The binder covered a patch of an IPExxxVDY family protein from Chitinophagia, made up of two helical stretches, a short strand and neighboring loops. The helices offered mostly charged and polar side chains, while the strand offered a methionine and backbone groups available for hydrogen bonding.

Target sequence: MSGKLILDQDAINENDFEGSRILGISAPIKNYQFCILLNQYMGFEFRFNPDHEIALKRKNRTYYFSMYEGTEPTTSIQHFVYHNQFDGEYLLPELKHMDFIWWIRGEWIEDEKVNDILQTVRDIKGVQMVAELTPDQIKNKGHLIFE

The starting design was an antibody Fv: VH: EVQLVQSGAEVKKPGASVKVSCKASGYDFIKRNIYWVRQAPGQGLEWIGEIAAINGDTNFNEKFKSRATLTVDTSTSTAYLELSSLRSEDTAVYYCARDKSFNYWGQGTLVTVSS VL: DIQMTQSPSSLSASVGDRVTITCKASQNIYNELAWFQQKPGKAPKGLIYSASTLLSGVPSRFSGSGSGTDFTLTISSLQPEDFATYYCQQAYSSDRTFGQGTKVEIK

The predicted pose of the binder on its target:
């Protein structure tokens, strides 16, 4: 009761994504292979984080979606890469053509930095498409929030 | 300013090999792949393959995979295409380009294969 | 392979004309479509990537539109320097494929 009375879920979702950049990536490659390639190209040291896995409950079952966390040594910018599907279910069902979702979280992220990331990811072997997504247009973006 | 400067024209006999260089400047060379395309006289564009400067990974058009070798030298910011077992139908202008959408192009290298 | 088909193969136009060139992909490529200009004896020059994004230094009379399988390059007011061959290219699949080209000639 008390925790829910303090927090507005819609307001939390909007605040959590303020200043954020979200990328969608279509790449028919396995999670671990994509993580390896991202680390080679980006150097953010993406690692699987079992403490921050995403759980979505469906009738009679909980589905768990992989999340990889990367860091930048000289900034406070956080990087979260999610596999958008698990066992036939989608983390973001409105984006089922995207295999990976990349949340870049920070106070103000320059367009030039995001463009550099976009062009770098486009070069990765197996990547078919990468696009920046507008957070307001992602109905289920709250599914990206972890505890 | 992004620039891709290629080696000069080559004349080869059938069965020989050719090696075309592409020296890049104006950006961090290892951050972008180099793509190779050719254009036979009076014809359209044909993709040959690409190489990732950061790790050496390659991807080829199956037509060329058995005869084409792509390499990079990161110390000189230079990419190389080597095409072996040349035939007269390999006569073309060979281009290097940057970005998957081929946003930046080298000036081209004419390779003539004649007996 | 994803086949890219341009229409028309050639066209004749006058300076000041609005020119439209189409490119059709054999399967959904989303927005992964680029346009190039090539003049005789010259290397291709990038115009547009991701269907509608103009490269730096490309005149604003060039525009791109479309998604999925049907794409259009438009030159709003043709200039003398625009007489060239135009190519589309899909950047979606690992096999990079080009349209056959559209030659824009002076009338």
């Amino acid at each position: 009761m008390s925790g829910k009375l303090i927090l507005d879920q819609d307001a939390i979702n909007e605040n959590d994504f303020e200043g954020s950049r979200i990328l969608g990536i279509s790449a028919p490659i396995k999670n671990y292979q994509f993580c390896i390639l991202l680390n080679q190209y980006m150097g953010f040291e993406f690692r699987f984080n079992p403490d921050h896995e995403i759980a979505l409950k469906r009738k009679n079952r909980t589905y768990y979606f992989s999340m990889y966390e990367g860091t930048e040594p000289t900034t406070s910018i956080q990087h979260f890469v999610y596999h958008n599907q698990f066992d036939g279910e989608y983390l973001l069902p409105e984006l089922k053509h995207m295999d990976f979702i990349w949340w870049i979280r920070g106070e103000w992220i320059e367009d030039e930095k995001v463009n550099d990331i976009l062009q770098t990811v486009r070069d990765i072997k197996g990547v078919q498409m990468v696009a920046e997504l507008t957070p307001d247009q992602i109905k289920n973006k709250g599914h990206l929030i972890f505890e | 300013e992004v620039q891709l400067v290629q080696s000069g024209a080559e004349v080869k006999k059938p069965g020989a090999s050719v090696k075309v260089s592409c020296k890049a400047s104006g950006y961090d060379f290892i951050k972008r792949n180099i793509y190779w395309v050719r254009q036979a006289p009076g014809q359209g564009l044909e993709w040959i393959g690409e190489i990732a400067a950061i790790n050496g990974d390659t991807n080829f058009n199956e037509k060329f995979k058995s005869r084409a070798t792509l390499t990079v030298d990161t110390s000189t910011s230079t990419a190389y295409l080597e095409l072996s077992s040349l035939r007269s139908e390999d006569t073309a202008v060979y281009y290097c380009a940057r970005d998957k959408s081929f946003n930046y192009w080298g000036q081209g290298t004419l390779v003539t294969v004649s007996s | 392979d994803i086949q890219m088909t341009q229409s028309p193969s050639s066209l004749s136009a006058s300076v000041g004309d609005r020119v439209t060139i189409t490119c059709k992909a054999s399967q959904n490529i989303y927005n992964e479509l680029a346009w190039f200009q090539q003049k005789p004896g010259k290397a291709p020059k990038g115009l547009i990537y991701s269907a509608s994004t103009l490269l730096s230094g490309v005149p604003s009379r060039f525009s791109g539109s479309g998604s999925g399988t049907d794409f259009t390059l438009t030159i709003s007011s043709l200039q003398p320097e625009d007489f060239a061959t135009y190519y589309c290219q899909q950047a979606y699949s690992s096999d990079r494929t080009f349209g056959q080209g559209t030659k824009v000639e002076i009338k």

The prefixes H: and L: mark the binder's heavy and light chains, and unprefixed residues belong to the target. Numbering is sequential along each chain. All structures and outcomes came from computation, and none was measured.

The first design combined H:Lys31→Tyr and H:Ala52→Glu. The lysine had formed a salt bridge with Asp116, and the alanine had grazed Tyr41. It ranked far lower than the starting baseline and gave no reliable pose. Losing a charge pair and crowding a carboxylate against Tyr41 were both plausible causes.

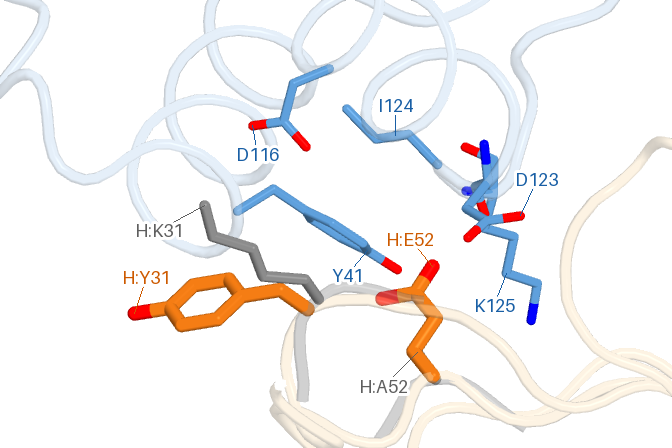
H:Lys31→Tyr and H:Ala52→Glu near Tyr41, Asp116 and Asp123, with old side chains gray, new ones orange and target residues blue. Here and below, any dashes link polar atoms that lie close in one sampled model; the text goes by what most predictions agree on, which may be fewer bonds.

H:Asn33→Leu and L:Tyr30→Phe replaced an asparagine hydrogen-bonded to Asp123 and a ring resting on His97 and Met129. Binding was predicted to be much worse, and the complex could not be modelled confidently. Leucine's inability to make side-chain hydrogen bonds may have mattered, though neither mutation was tested alone.

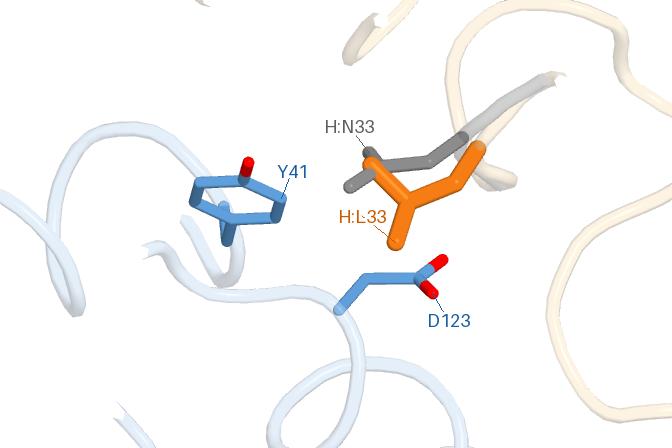
H:Asn33→Leu beside Tyr41 and Asp123.

H:Asn55→Thr altered a hydrogen-bond partner of Gln40, while L:Tyr30→Arg revisited the ring over His97 and Met129. The pair came out behind in the prediction. Threonine merely packed against Gln40, arginine kept both neighbors, and the H:Thr58 backbone lost its bond to Lys125. A flexible, charged chain probably covered the methionine less well than a ring.

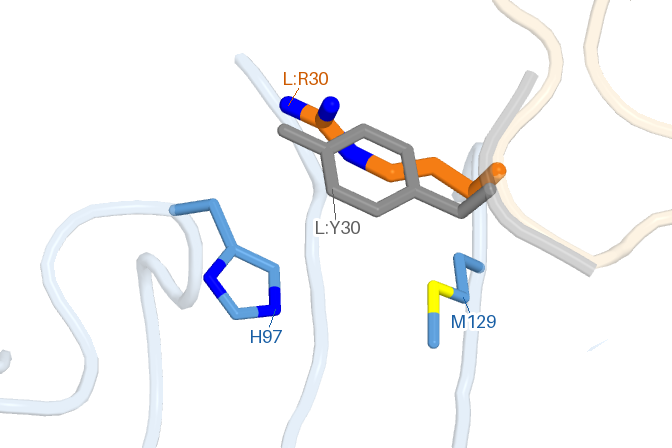
L:Tyr30→Arg against His97 and Met129.

H:Asn55→Asp changed the same Gln40 partner, and L:Tyr92→Phe removed the hydroxyl from a residue that bonded to Gln128 and lay against it and Met129. The ranking hardly moved, so the baseline stayed. Both hydrogen bonds disappeared, but the ring packing survived. New contacts, including a salt bridge from H:Asp57 to Lys125, may have compensated.

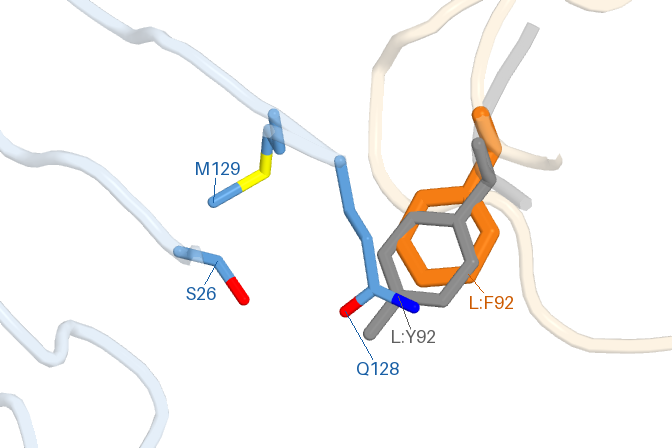
L:Tyr92→Phe with Ser26, Gln128 and Met129.

L:Tyr92→Phe was then paired with H:Asn33→His, at the position bonded to Asp123. This combination was computed to be unfavorable. Histidine retained those bonds and added one to Tyr41, whereas phenylalanine lost Met129 and H:Thr58 lost Lys125. The bulkier histidine may have disturbed the fit elsewhere.

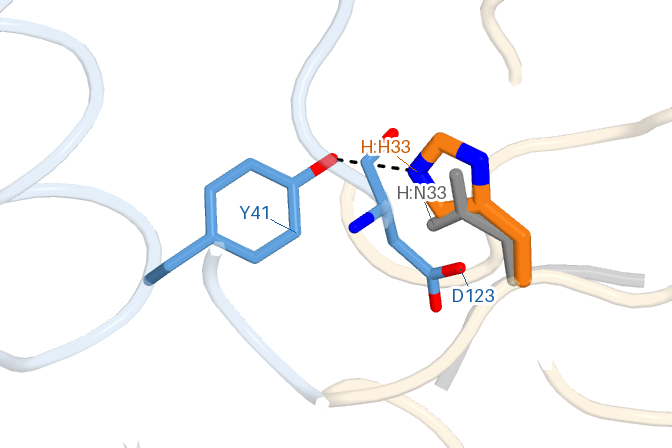
H:Asn33→His beside Tyr41 and Asp123.

H:Tyr35→Gln and H:Ala52→Gly changed a hydrogen-bond donor to Asp123 and the small residue near Tyr41. The design fell far behind in the prediction, with no dependable pose. Glutamine may have lacked tyrosine's reach, and glycine may have loosened CDR-H2.

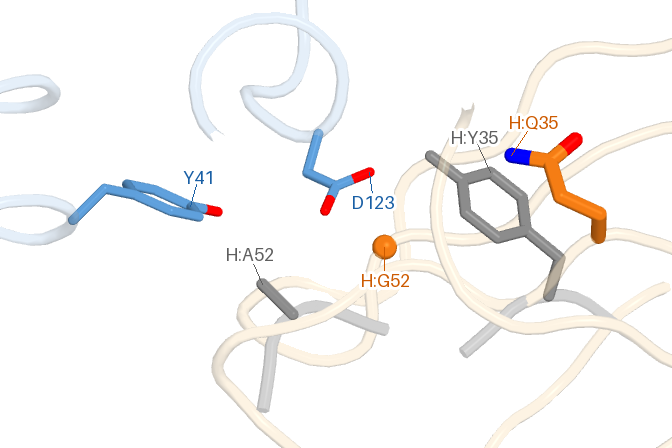
H:Tyr35→Gln and H:Ala52→Gly with Tyr41 and Asp123.

H:Asn55→Gln lengthened the amide bonded to Gln40, and L:Tyr49→Gln replaced a framework ring that brushed Gln119. The design ranked about level with the baseline and was not kept. The Gln40 bond persisted and L:Gln49 bonded to Gln119. Exposed hydrogen bonds often add little because they replace bonds to water, which may have applied here.

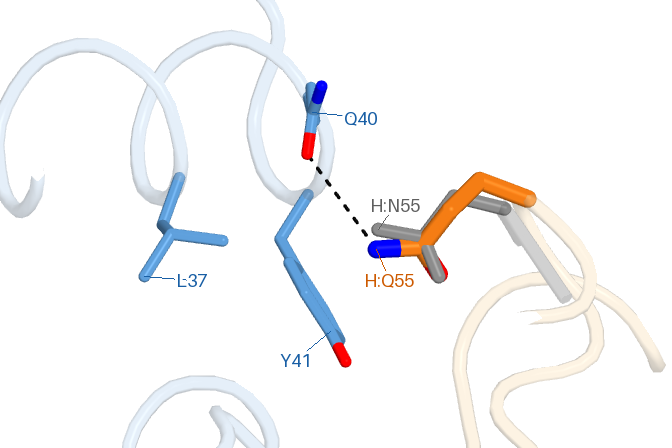
H:Asn55→Gln near Leu37, Gln40 and Tyr41.

H:Thr58→Ile and H:Asp99→Glu involved a residue whose backbone bonded to Lys125 and a carboxylate close to the like-charged Asp123. The result was computed to be strongly unfavorable. Neither new residue held a steady contact, the pose shifted, and bonds to Gln40 and the backbone of Val127 and Gln128 were lost. H:Glu50 now approached Asp123, suggesting fresh repulsion.

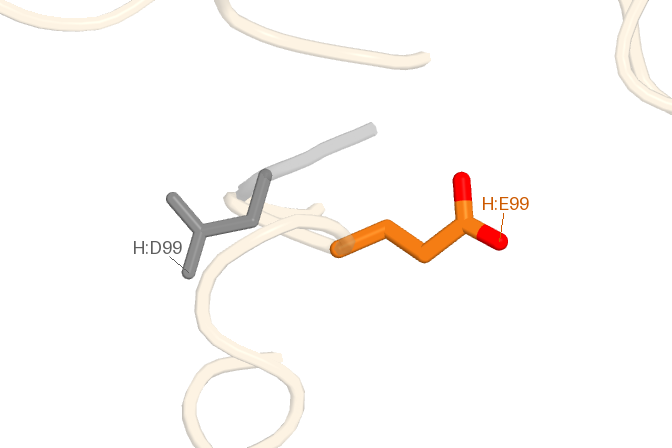
H:Asp99→Glu, with the old binder laid onto the new pose.

H:Tyr35→Phe and L:Tyr92→His replaced the tyrosines bonded to Asp123 and Gln128, respectively. The design ranked far lower, and its placement was uncertain. Since the L:Tyr92 hydroxyl had once been removed without net cost, suspicion fell on the missing H:Tyr35 hydroxyl, although histidine could also have packed poorly.

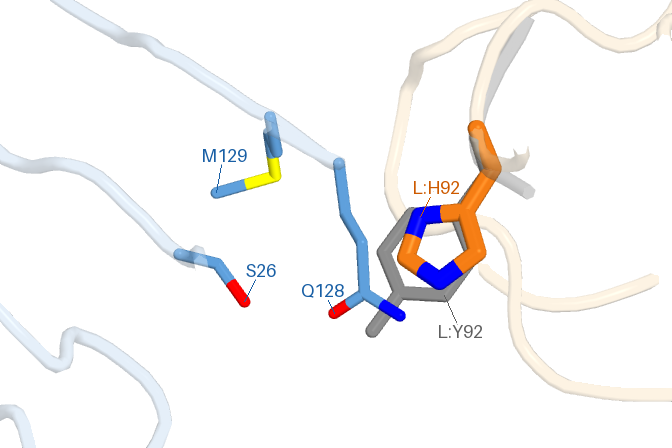
L:Tyr92→His with Ser26, Gln128 and Met129.

H:Ser101→Thr added a methyl group to a hydrogen-bond partner of Arg122, and L:Tyr30→Trp enlarged the ring on His97 and Met129. This design was predicted to bind better and became the baseline. Threonine bonded to Gln119 instead, and tryptophan kept both neighbors. L:Glu32 settled against Arg122 and H:Asn33 bonded to Tyr41, while bonds to Lys125 and Gln128 were lost. Broader aromatic coverage or the new Gln119 bond could have explained the gain.

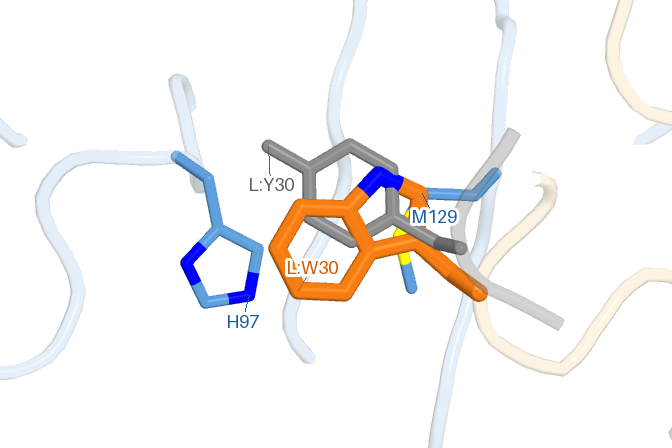
L:Tyr30→Trp against His97 and Met129.

On this baseline, H:Asp99→Leu replaced a residue just reaching Gln119 and Asp123, and L:Tyr49→Gln replaced a ring now resting on Gln119. Predicted binding was much worse. Leucine packed against Gln119, but L:Gln49 made no lasting contact and H:Thr101 lost its hydrogen bond. A hydrophobic group may have disrupted the polar arrangement around Gln119.

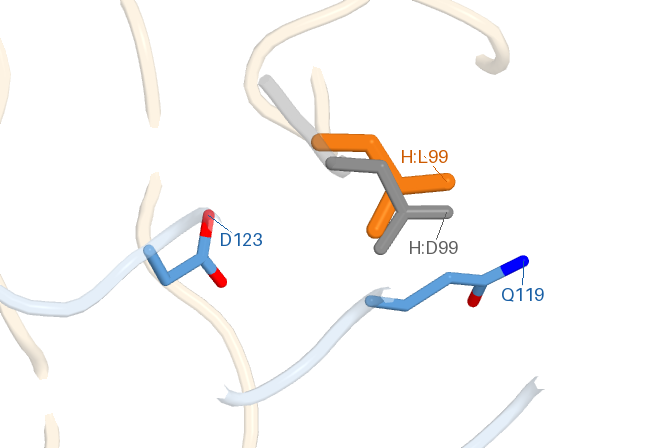
H:Asp99→Leu near Gln119 and Asp123.

Next came H:Lys100→Arg and L:Trp30→Asn. The lysine had lain along Arg122 and bonded to the Val127 backbone, while the tryptophan had covered His97 and Met129. The design ranked far below the baseline and yielded no trustworthy pose. Arginine may have been too bulky for the backbone site, or asparagine too small to replace the ring.

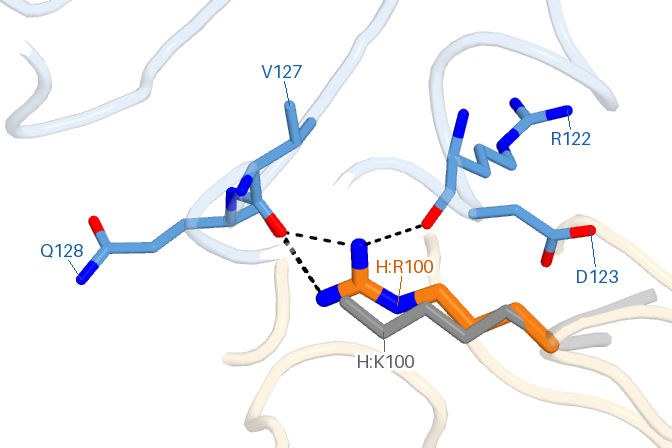
H:Lys100→Arg among Arg122, Asp123, Val127 and Gln128.

H:Ile54→Val shortened a side chain touching Gln40 and Tyr41, and L:Arg96→Leu changed one with no stable target contact. The pair came out ahead in the prediction, and both were carried forward. Valine kept the packing, leucine still made no steady contact, and L:Tyr92 regained its bond to Gln128. The mutated residues' own contacts did not explain the improvement, so it may have been indirect.

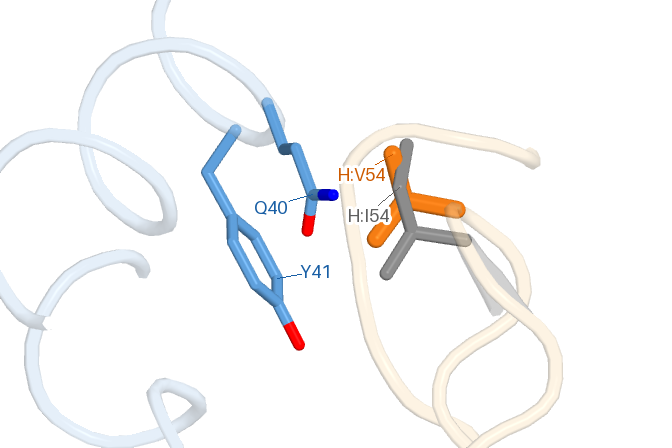
H:Ile54→Val against Gln40 and Tyr41.

H:Arg32→Trp and H:Asp99→Gln followed. The arginine had formed salt bridges with Asp116 and Asp123 while lying across Gln119 and Thr120, and the aspartate had only skimmed Gln119 and Asp123. The mutations were computed to be highly unfavorable, and no convincing complex emerged. Losing the salt bridges was a likely cause, but every design that changed H:Asp99 had also fallen far behind.

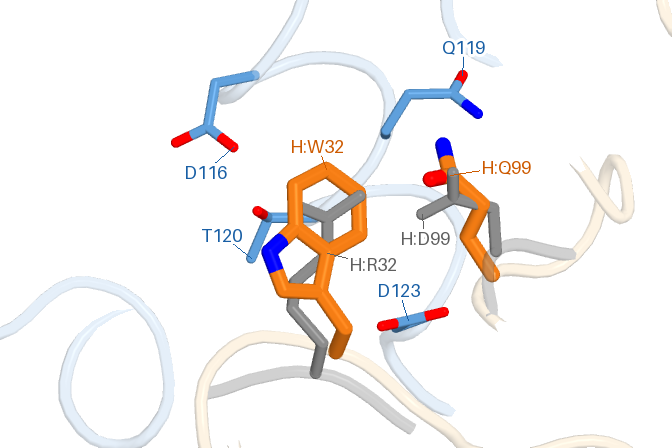
H:Arg32→Trp and H:Asp99→Gln with Asp116, Gln119, Thr120 and Asp123.

H:Arg32→Lys put a different cation between the same aspartates, and L:Asn31→Ser shortened a residue lightly touching Arg122 and the strand. The prediction was essentially unchanged, and the baseline stood. Lysine kept the Asp116 salt bridge and bonded to Thr120 but no longer paired with Asp123, while serine lost contact. A positive charge near Asp116 appeared to be enough.

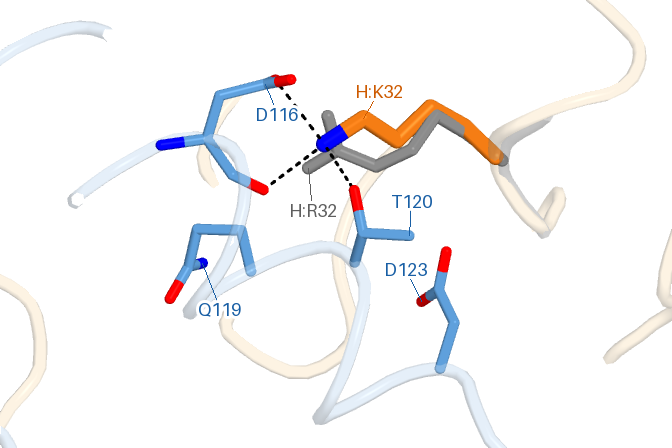
H:Arg32→Lys with Asp116, Gln119, Thr120 and Asp123.

H:Ala52→Val enlarged the residue grazing Tyr41, and L:Tyr49→Phe took the hydroxyl off the ring against Gln119. This design ranked lower. Phenylalanine contacted Asn115 as well as Gln119, and valine still only grazed Tyr41. H:Val54 lost Tyr41 and H:Asn55 lost its Gln40 bond, suggesting that the added bulk had displaced CDR-H2.

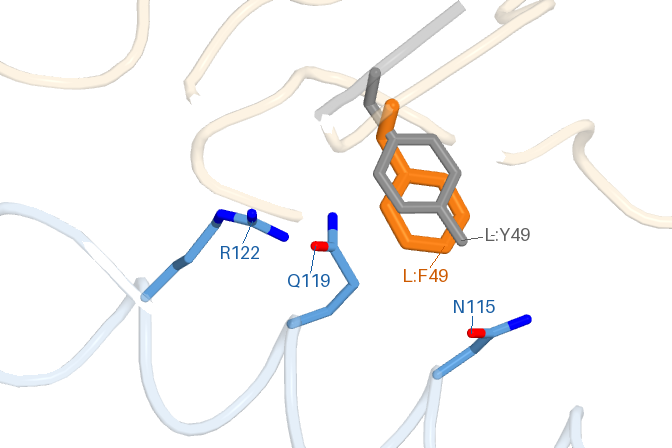
L:Tyr49→Phe near Asn115, Gln119 and Arg122.

H:Thr101→Ile and L:Tyr49→Phe each removed a hydroxyl near Gln119, which the threonine had bonded to and the tyrosine had leaned on. The design was predicted to bind worse. Isoleucine offered only packing, phenylalanine scarcely reached Gln119 and Arg122, and H:Asp99 sat close to Asp123. This region seemed to prefer polar partners.

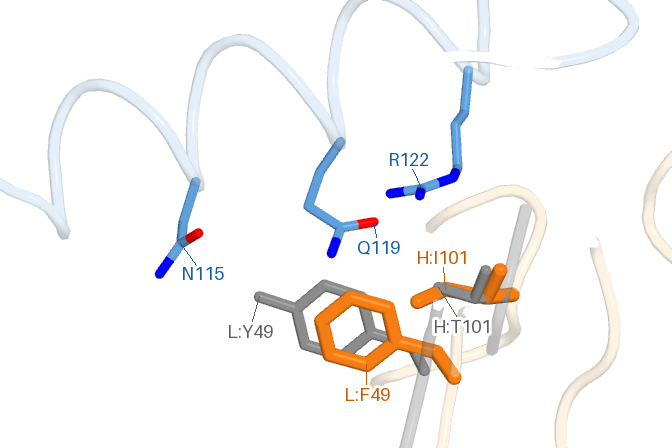
L:Tyr49→Phe and H:Thr101→Ile near Asn115, Gln119 and Arg122.

The best design overall carried H:Ile54→Val, H:Ser101→Thr, L:Tyr30→Trp and L:Arg96→Leu. It ranked far higher than the start, with a confidently predicted interface.

Final sequence: VH: EVQLVQSGAEVKKPGASVKVSCKASGYDFIKRNIYWVRQAPGQGLEWIGEIAAVNGDTNFNEKFKSRATLTVDTSTSTAYLELSSLRSEDTAVYYCARDKTFNYWGQGTLVTVSS VL: DIQMTQSPSSLSASVGDRVTITCKASQNIWNELAWFQQKPGKAPKGLIYSASTLLSGVPSRFSGSGSGTDFTLTISSLQPEDFATYYCQQAYSSDLTFGQGTKVEIK

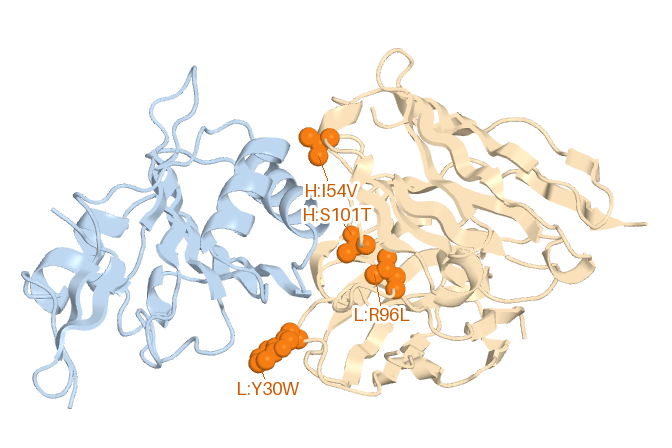
The final complex, with the target pale blue, the binder pale orange and the side chains that differ from the start as orange spheres.

Along the helices, the predictions favored polar partners: a cation at H:32 for Asp116, H:Asn33 and H:Tyr35 bonding to Asp123, and a small hydroxyl-bearing residue at H:101 joining L:Tyr49 at Gln119. Arg122 was held by L:Glu32, L:Ser50 and H:Lys100, which also reached the Val127 backbone. Gln40 and Tyr41 suited a compact hydrophobic residue at H:54, with some latitude for polar residues at H:55. Around Met129, the preference was for aromatic rings, with tryptophan at L:30 and tyrosine at L:92 in the best design.

The predictions argued against replacing H:Ala52 or H:Asp99 despite their sparse contacts, altering H:Asn33, H:Tyr35 or H:Lys100, removing the ring at L:30, or making the surroundings of Gln119 more hydrophobic. Because the mutations always came in pairs, each single-position preference remained an inference.